Learning binder design against bacterial tryptophan 2,3-dioxygenase

The target, bacterial tryptophan 2,3-dioxygenase: MRHHGVDAPNGDDDAARTARLTALASLYRDHSSPDRALLHEVCELFVDHDEAIARWRFHHTLMAAREIGTRHGTGGSLGVDYLRSTVDRRFFPELWEVRALL

The starting minibinder: MRDRIRESWRRIAERLRAVRDVDADADRFDVERLIPLMRRGLEFLSSDDFSPEAIEEATERSAEDAREILDAAIELIRR

Predicted starting complex, target first:
């Protein structure tokens, strides 16, 4: 959906995202200074968090699939189906996307 | 599996505290906002509530706070 009267319709969000990815890529390429080393370590902690949650989601999806009780809404009507729907979700998608730019 | 998530969050919280202790410029990174985020995650994992909905709600709320911290970190990088 475009607004021809503006220079960057949905592109404003894309340009902002590109600028954020560029900044993150520069950090990942060079974090030798103390300040950049600190920021890089925290970004890696956020990636560790995403990985831990993704592993938890995948594991619980498998556990739920092995239980027959889910057909009666056992463990809540949104439990198994909700968790399965979120398997690919990331809390910090830009920290994953930046890897491809390096 | 819950034990692995607890360990990951504990390590993250310990590293965030260490960052605060080591660098006088840690205020630029606002570490004080990160520690409550990680503590919230640890408190949830210590509860008796194992519902997938409860875990997802707690982690999503923590991630919203962390996105603000990531925004601040990106602004520091761009300076």
């Amino acid at each position: 959906m475009r607004h021809h009267g503006v220079d960057a319709p949905n592109g404003d969000d894309d340009a902002a995202r590109t600028a954020r990815l560029t900044a993150l890529a520069s950090l990942y390429r060079d974090h030798s200074s103390p300040d950049r080393a600190l920021l890089h370590e925290v970004c890696e902690l956020f990636v560790d968090h995403d990985e831990a949650i993704a592993r938890w989601r995948f594991h619980h999806t498998l556990m739920a699939a092995r239980e027959i009780g889910t057909r009666h809404g056992t463990g809540g009507s949104l439990g198994v189906d909700y968790l399965r729907s979120t398997v690919d979700r990331r809390f910090f998608p830009e920290l994953w996307e930046v890897r491809a730019l390096l | 599996m819950r034990d692995r998530i607890r360990e990951s969050w504990r390590r993250i919280a310990e590293r965030l505290r260490a960052v605060r202790d080591v660098d006088a410029d840690a205020d630029r990174f606002d570490v004080e906002r990160l520690i409550p985020l990680m503590r919230r995650g640890l408190e949830f994992l210590s509860s008796d509530d194992f519902s997938p909905e409860a875990i997802e709600e707690a982690t999503e709320r923590s991630a919203e706070d962390a996105r603000e911290i990531l925004d601040a970190a990106i602004e520091l990088i761009r300076r």

All structures and effects described here are unverified predictions from a structural model, not measurements.

Problem: Each mutant is made from and compared with the reference, the best binder so far, initially the starting one. In the binder's third helix, Ala66 rests against the target's Phe46 and Phe92. How does Ala66 to Val affect the predicted favourability of binding?

Solution: It goes down, and the reference stays. The mutant cannot be placed reliably on the target. Valine branches close to the backbone and may be too bulky beside these rings.

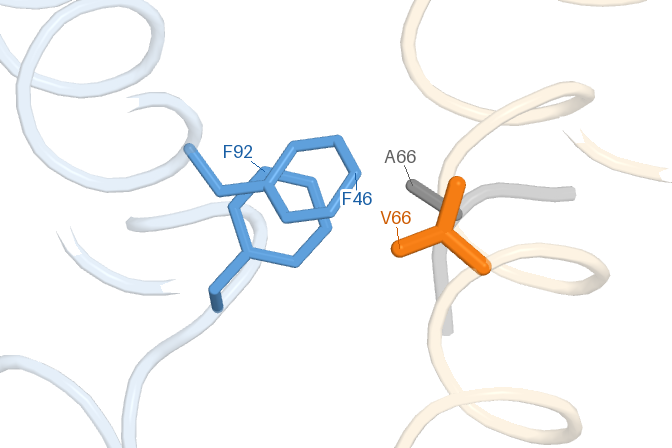
Ala66 to Val beside Phe46 and Phe92, with the old side chain gray, the new one orange and target residues blue. Each close-up shows one of several predicted models, with close polar atoms joined by dashes; the discussion ignores those that don't recur across predictions.

Problem: In the binder's first helix, Arg15 forms a salt bridge with target Glu41, while Val22 has no steady partner. In the third, Leu70 touches target Leu95. Evaluate the combined effect of Arg15 to Ala, Val22 to Gln and Leu70 to Trp on affinity.

Solution: Predicted affinity increases, and this mutant becomes the reference. The binder shifts, and Trp70 contacts target Leu24, Phe46, Phe92 and Leu95. Ala15 and Gln22 only graze the target, while binder Ser8 gains a hydrogen bond to target His49. A large ring filling a hydrophobic patch is a plausible explanation, but no mutation is tested separately.

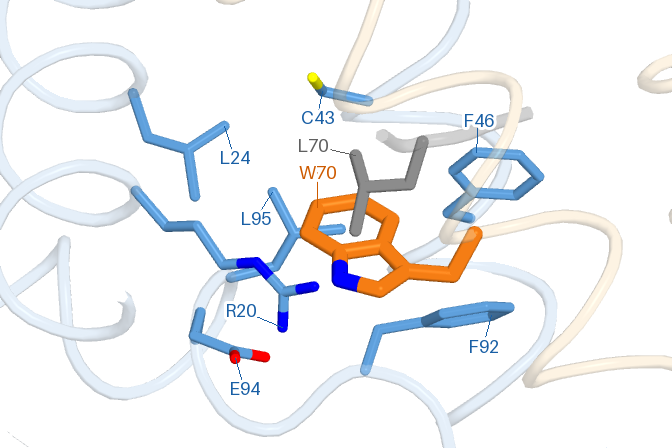
Leu70 to Trp among target residues including Leu24, Phe46, Phe92 and Leu95.

Problem: Ile5, in the binder's first helix, lies against target Ala52, Ile53 and Trp56. Suppose Ile5 to Val is introduced. What happens to binding?

Solution: Binding is predicted to decrease, so the reference stands. Val5 keeps Ala52 and Ile53 but no longer reaches Trp56, suggesting that isoleucine's extra carbon supplies useful packing.

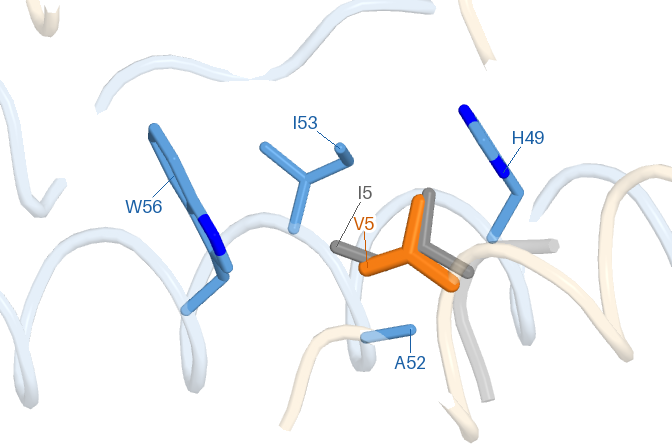
Ile5 to Val near target His49, Ala52, Ile53 and Trp56.

Problem: Binder Ile12, in the first helix, touches target Leu45, Phe46 and His49. Binder Glu56, in the third, touches target Tyr82. Say whether Ile12 to Ala with Glu56 to Pro raises binding.

Solution: It doesn't; predicted binding falls sharply, and both are discarded. No trustworthy bound arrangement emerges. Alanine removes hydrophobic surface and proline can disrupt a helix, so either or both could be responsible.

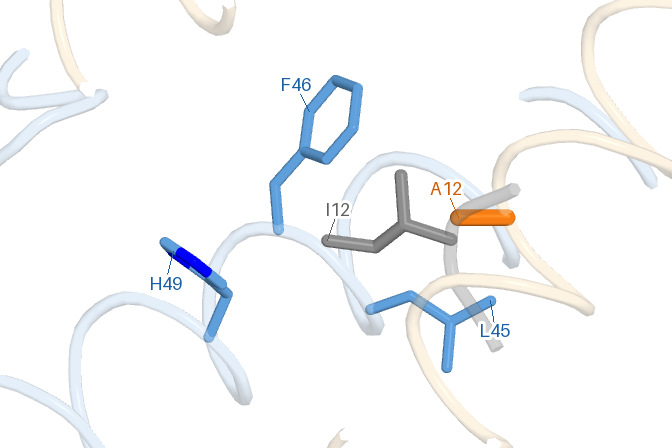
Ile12 to Ala beside target Leu45, Phe46 and His49.

Problem: Pro52, at the start of the binder's third helix, sits against target Gly79. Is Pro52 to Glu worth making?

Solution: Probably not; binding is predicted to fall, and proline stays. The binder moves, bringing Glu52 against target Trp56 and Leu78, while binder Met1 loses target Arg55, Trp56 and His59. Proline's rigidity may help position this end of the binder.

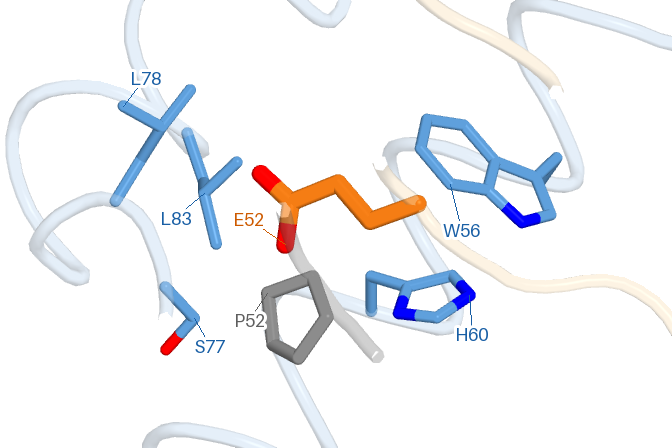
Pro52 to Glu near target Trp56, His60 and Leu78, with the old binder overlaid on the new pose.

Problem: Binder Ile5 touches target Ala52, Ile53 and Trp56, and Ala18, further along the same helix, touches target Leu38. Would a mutant with Ile5 to Val and Ala18 to Arg be a stronger or weaker candidate?

Solution: Stronger, by prediction, and both mutations enter the reference. Val5 again loses Trp56, but Arg18 keeps Leu38 and adds a salt bridge to target Glu41. Since Val5 alone is unfavourable in the same background, the gain probably comes from arginine, whose long chain can pack while its tip pairs with the acid.

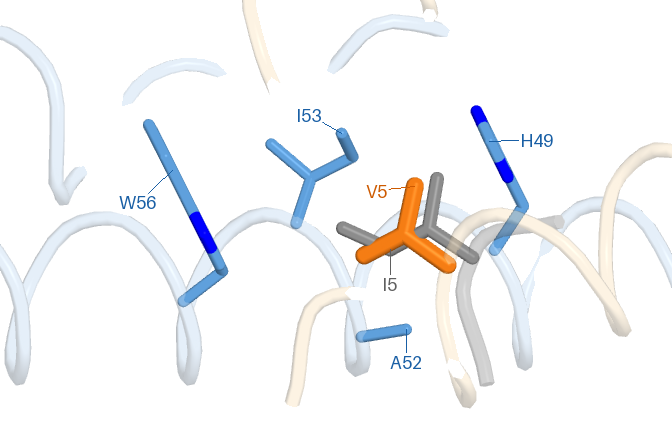
Ile5 to Val, one of the paired mutations, near target His49, Ala52, Ile53 and Trp56.

Problem: In the binder's third helix, Ala66 now touches target Phe91 and Phe92, and Ile74 touches target Arg20 and Leu24. How do Ala66 to Pro and Ile74 to Val together affect the favourability of binding?

Solution: It drops steeply in the model, leaving the reference unchanged. The binder finds no dependable placement. Proline lacks the backbone hydrogen a helix needs, making it a suspect, though this pair cannot separate the two effects.

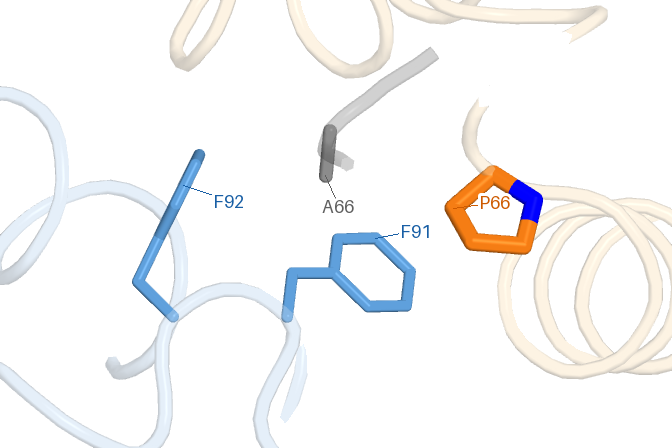
Ala66 to Pro beside target Phe91 and Phe92, with the mutant overlaid on the earlier pose.

Problem: Binder Arg2 brushes target Trp56, Ile12 meets target Leu45, Phe46 and His49, and Ala66 meets target Phe91 and Phe92. Evaluate the joint effect of Arg2 to Ala, Ile12 to Thr and Ala66 to Ser on affinity.

Solution: Computed affinity decreases greatly, and none is kept. Ala2 and Thr12 have no steady partners, and Ser66 retains only Phe92. Placing hydroxyl groups at two hydrophobic contacts may be costly, but the blame cannot be divided.

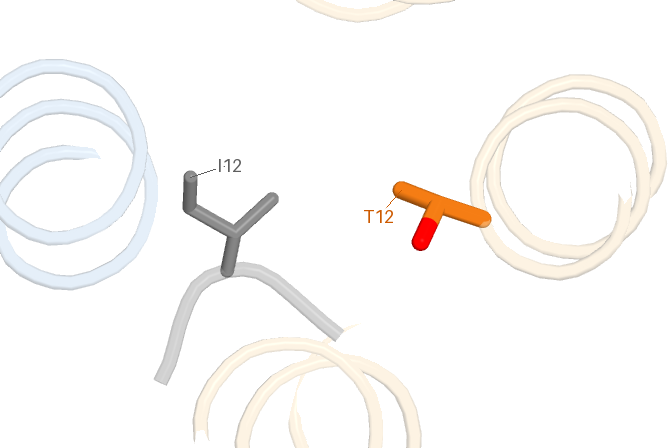
Ile12 to Thr, with the old binder overlaid on the new pose and no target residue close enough to draw.

Problem: Binder Arg2 lightly touches target Trp56, Arg11 in the first helix lies on target Leu45, and Ile74 contacts target Arg20 and Leu24. Suppose Arg2 to Ala, Arg11 to Lys and Ile74 to Val are combined. What happens to binding?

Solution: Modelled binding decreases, so the reference holds. Ala2 and Lys11 preserve the earlier contacts, while Val74 keeps Arg20 but loses Leu24. That lost packing may matter, although it is not isolated here.

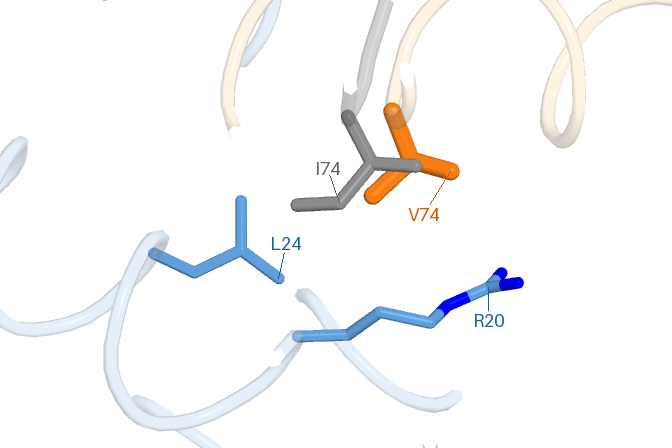
Ile74 to Val beside target Arg20 and Leu24.

Problem: Thr59, in the binder's third helix, hydrogen bonds to target Arg57 and touches target Arg89. Say whether Thr59 to Tyr raises binding.

Solution: It does in the prediction, giving a new reference. Tyr59 gives up the hydrogen bond but lies against target Thr86, Arg89 and Phe91. An aromatic ring can pair with both phenylalanine and the flat, charged end of arginine, which probably outweighs the loss.

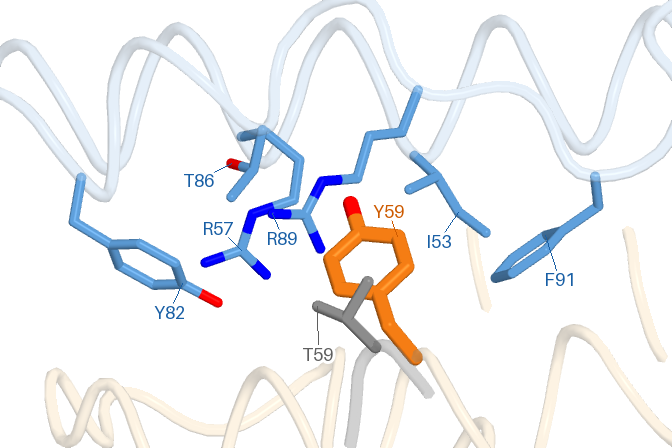
Thr59 to Tyr among target residues including Arg57, Thr86, Arg89 and Phe91.

Problem: Along the binder's first helix, Ile12 contacts target Leu45, Phe46 and His49, and Val19 contacts target Leu38. Is Ile12 to Thr with Val19 to Ala worthwhile?

Solution: Probably not; a large loss of binding is expected, and neither is carried forward. The binder shifts, Thr12 retains only Phe46, and Ala19 has no steady contact. Binder Ser8 also loses its hydrogen bond to target His49. Together, the smaller side chains seem to loosen this helix's grip.

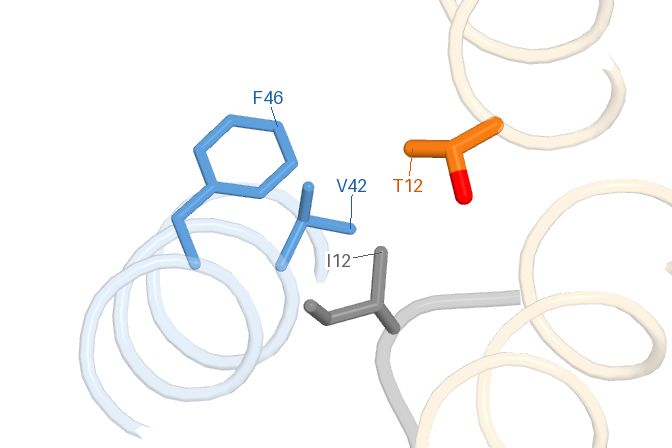
Ile12 to Thr near target Val42 and Phe46, with the old binder overlaid on the new pose.

Problem: Binder Ala66 sits mid-helix against target Phe91 and Phe92. Would Ala66 to Pro alone make a stronger or weaker candidate?

Solution: Much weaker, the model suggests, so alanine stays. The binder repositions, and Pro66 meets target Pro93 and Glu94 instead of the rings. Proline thus appears harmful by itself. Like valine, it suits a helix less well than alanine and takes more room.

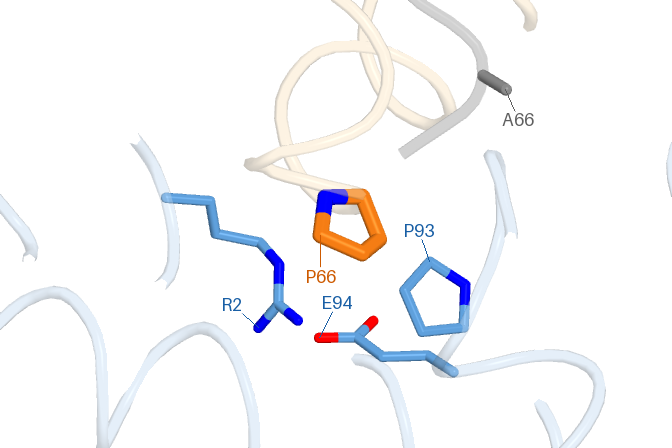
Ala66 to Pro near the target's Arg2, Pro93 and Glu94, with the old binder overlaid on the new pose.

Problem: In the binder's first helix, Arg4 lies near the similarly charged target Arg55, and Ser8 touches and hydrogen bonds to target His49. How do Arg4 to Ile and Ser8 to His affect the favourability of binding?

Solution: It is predicted to go far down, and the reference remains. Ile4 has no steady partner, and His8 only skims His49, without the hydrogen bond. Any relief of charge repulsion seems insufficient. Histidine may be too large for serine's place, though neither mutation is tested alone.

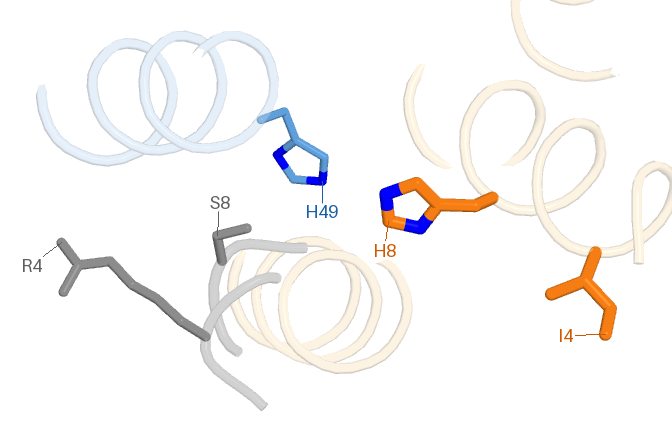
Ser8 to His and Arg4 to Ile, with target His49 and the old binder overlaid on the new pose.

Problem: Ile77, near the end of the binder's third helix, contacts target Ala23, Leu27 and Leu39 and makes a backbone hydrogen bond with target Arg36. Evaluate the effect of Ile77 to Leu on affinity.

Solution: Predicted affinity decreases substantially, and isoleucine stays. Leu77 keeps Leu27 and Leu39, trades Ala23 for Leu24, and loses the hydrogen bond. The two side chains are equal in size, so branching probably matters, though these contacts hardly explain so large a drop.

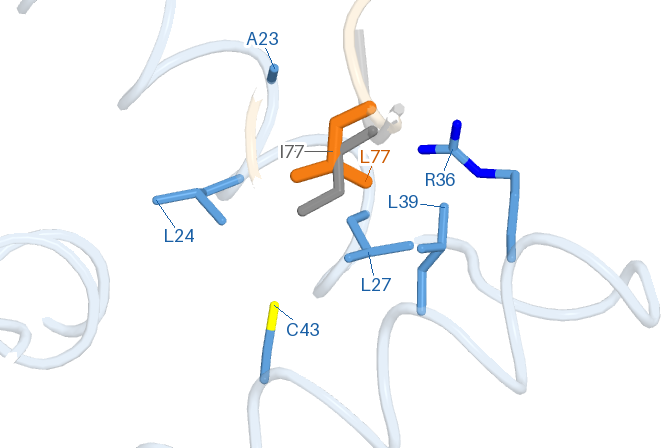
Ile77 to Leu among target residues including Ala23, Leu24, Leu27, Arg36 and Leu39.

Problem: Binder Tyr59 lies against target Thr86, Arg89 and Phe91. Suppose Tyr59 to Lys is introduced. What happens to binding?

Solution: Binding is expected to decrease heavily, so tyrosine is retained. Lys59 touches only Arg89, bringing like charges together, and binder Glu56 loses its salt bridge to that arginine. Repulsion and lost ring packing probably both contribute.

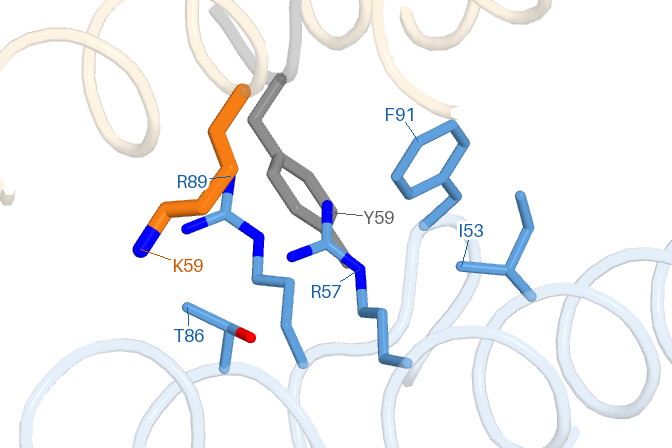
Tyr59 to Lys near target residues including Thr86, Arg89 and Phe91.

Problem: Binder Arg18 rests on target Leu38 and forms a salt bridge with target Glu41. Say whether Arg18 to Ile raises binding.

Solution: It doesn't; it lowers predicted binding considerably, and arginine stays. The binder shifts, and Ile18 holds neither partner. Isoleucine cannot pair with the acid, and since even alanine touches Leu38, its branched shape may also fit poorly.

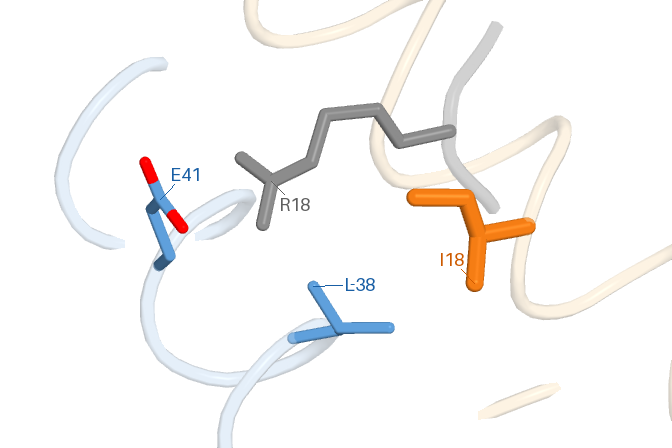
Arg18 to Ile near target Leu38 and Glu41.

The best design overall is the reference established by Thr59 to Tyr, which also carries Ile5 to Val, Arg15 to Ala, Ala18 to Arg, Val22 to Gln and Leu70 to Trp. It is predicted to bind far better than the starting binder, with a confidently modelled interface.

Its sequence: MRDRVRESWRRIAEALRRVRDQDADADRFDVERLIPLMRRGLEFLSSDDFSPEAIEEAYERSAEDAREIWDAAIELIRR

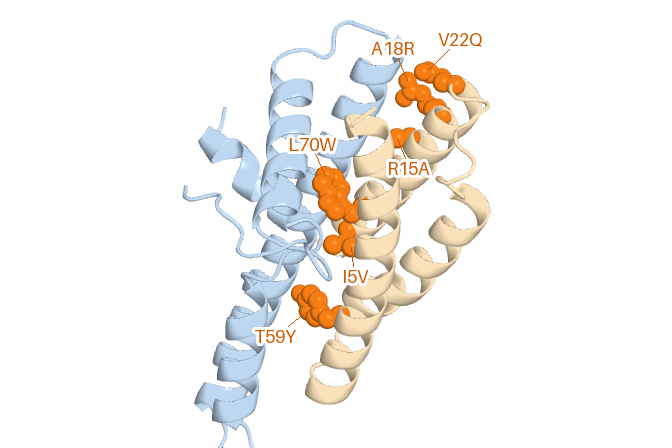
The whole final complex, with the target pale blue, the binder pale orange and side chains that differ from the start as orange spheres.

The predictions favor a binder that grips this target mainly through hydrophobic side chains on its first and third helices. On the third, they favor tyrosine at 59 against target Arg89 and Phe91, alanine at 66 beside Phe91 and Phe92, and isoleucine at 77 against Ala23, Leu27 and Leu39. Trp70, reaching target Leu24, Phe46, Phe92 and Leu95, and Ile74, on Arg20 and Leu24, also look useful, though they are tested only in combinations.

On the first helix, the predictions favor arginine at 18 to pair with target Glu41. Combined mutations also point to isoleucine at 12 against target Leu45, Phe46 and His49, and a small hydrogen-bonding serine at 8 beside His49. At binder position 5, isoleucine is favored in the direct comparison, although the best design carries valine.

The changes they disfavor are proline or valine at binder position 66, lysine at 59, glutamate in place of Pro52, isoleucine at 18, and even the seemingly mild exchange of isoleucine for leucine at 77.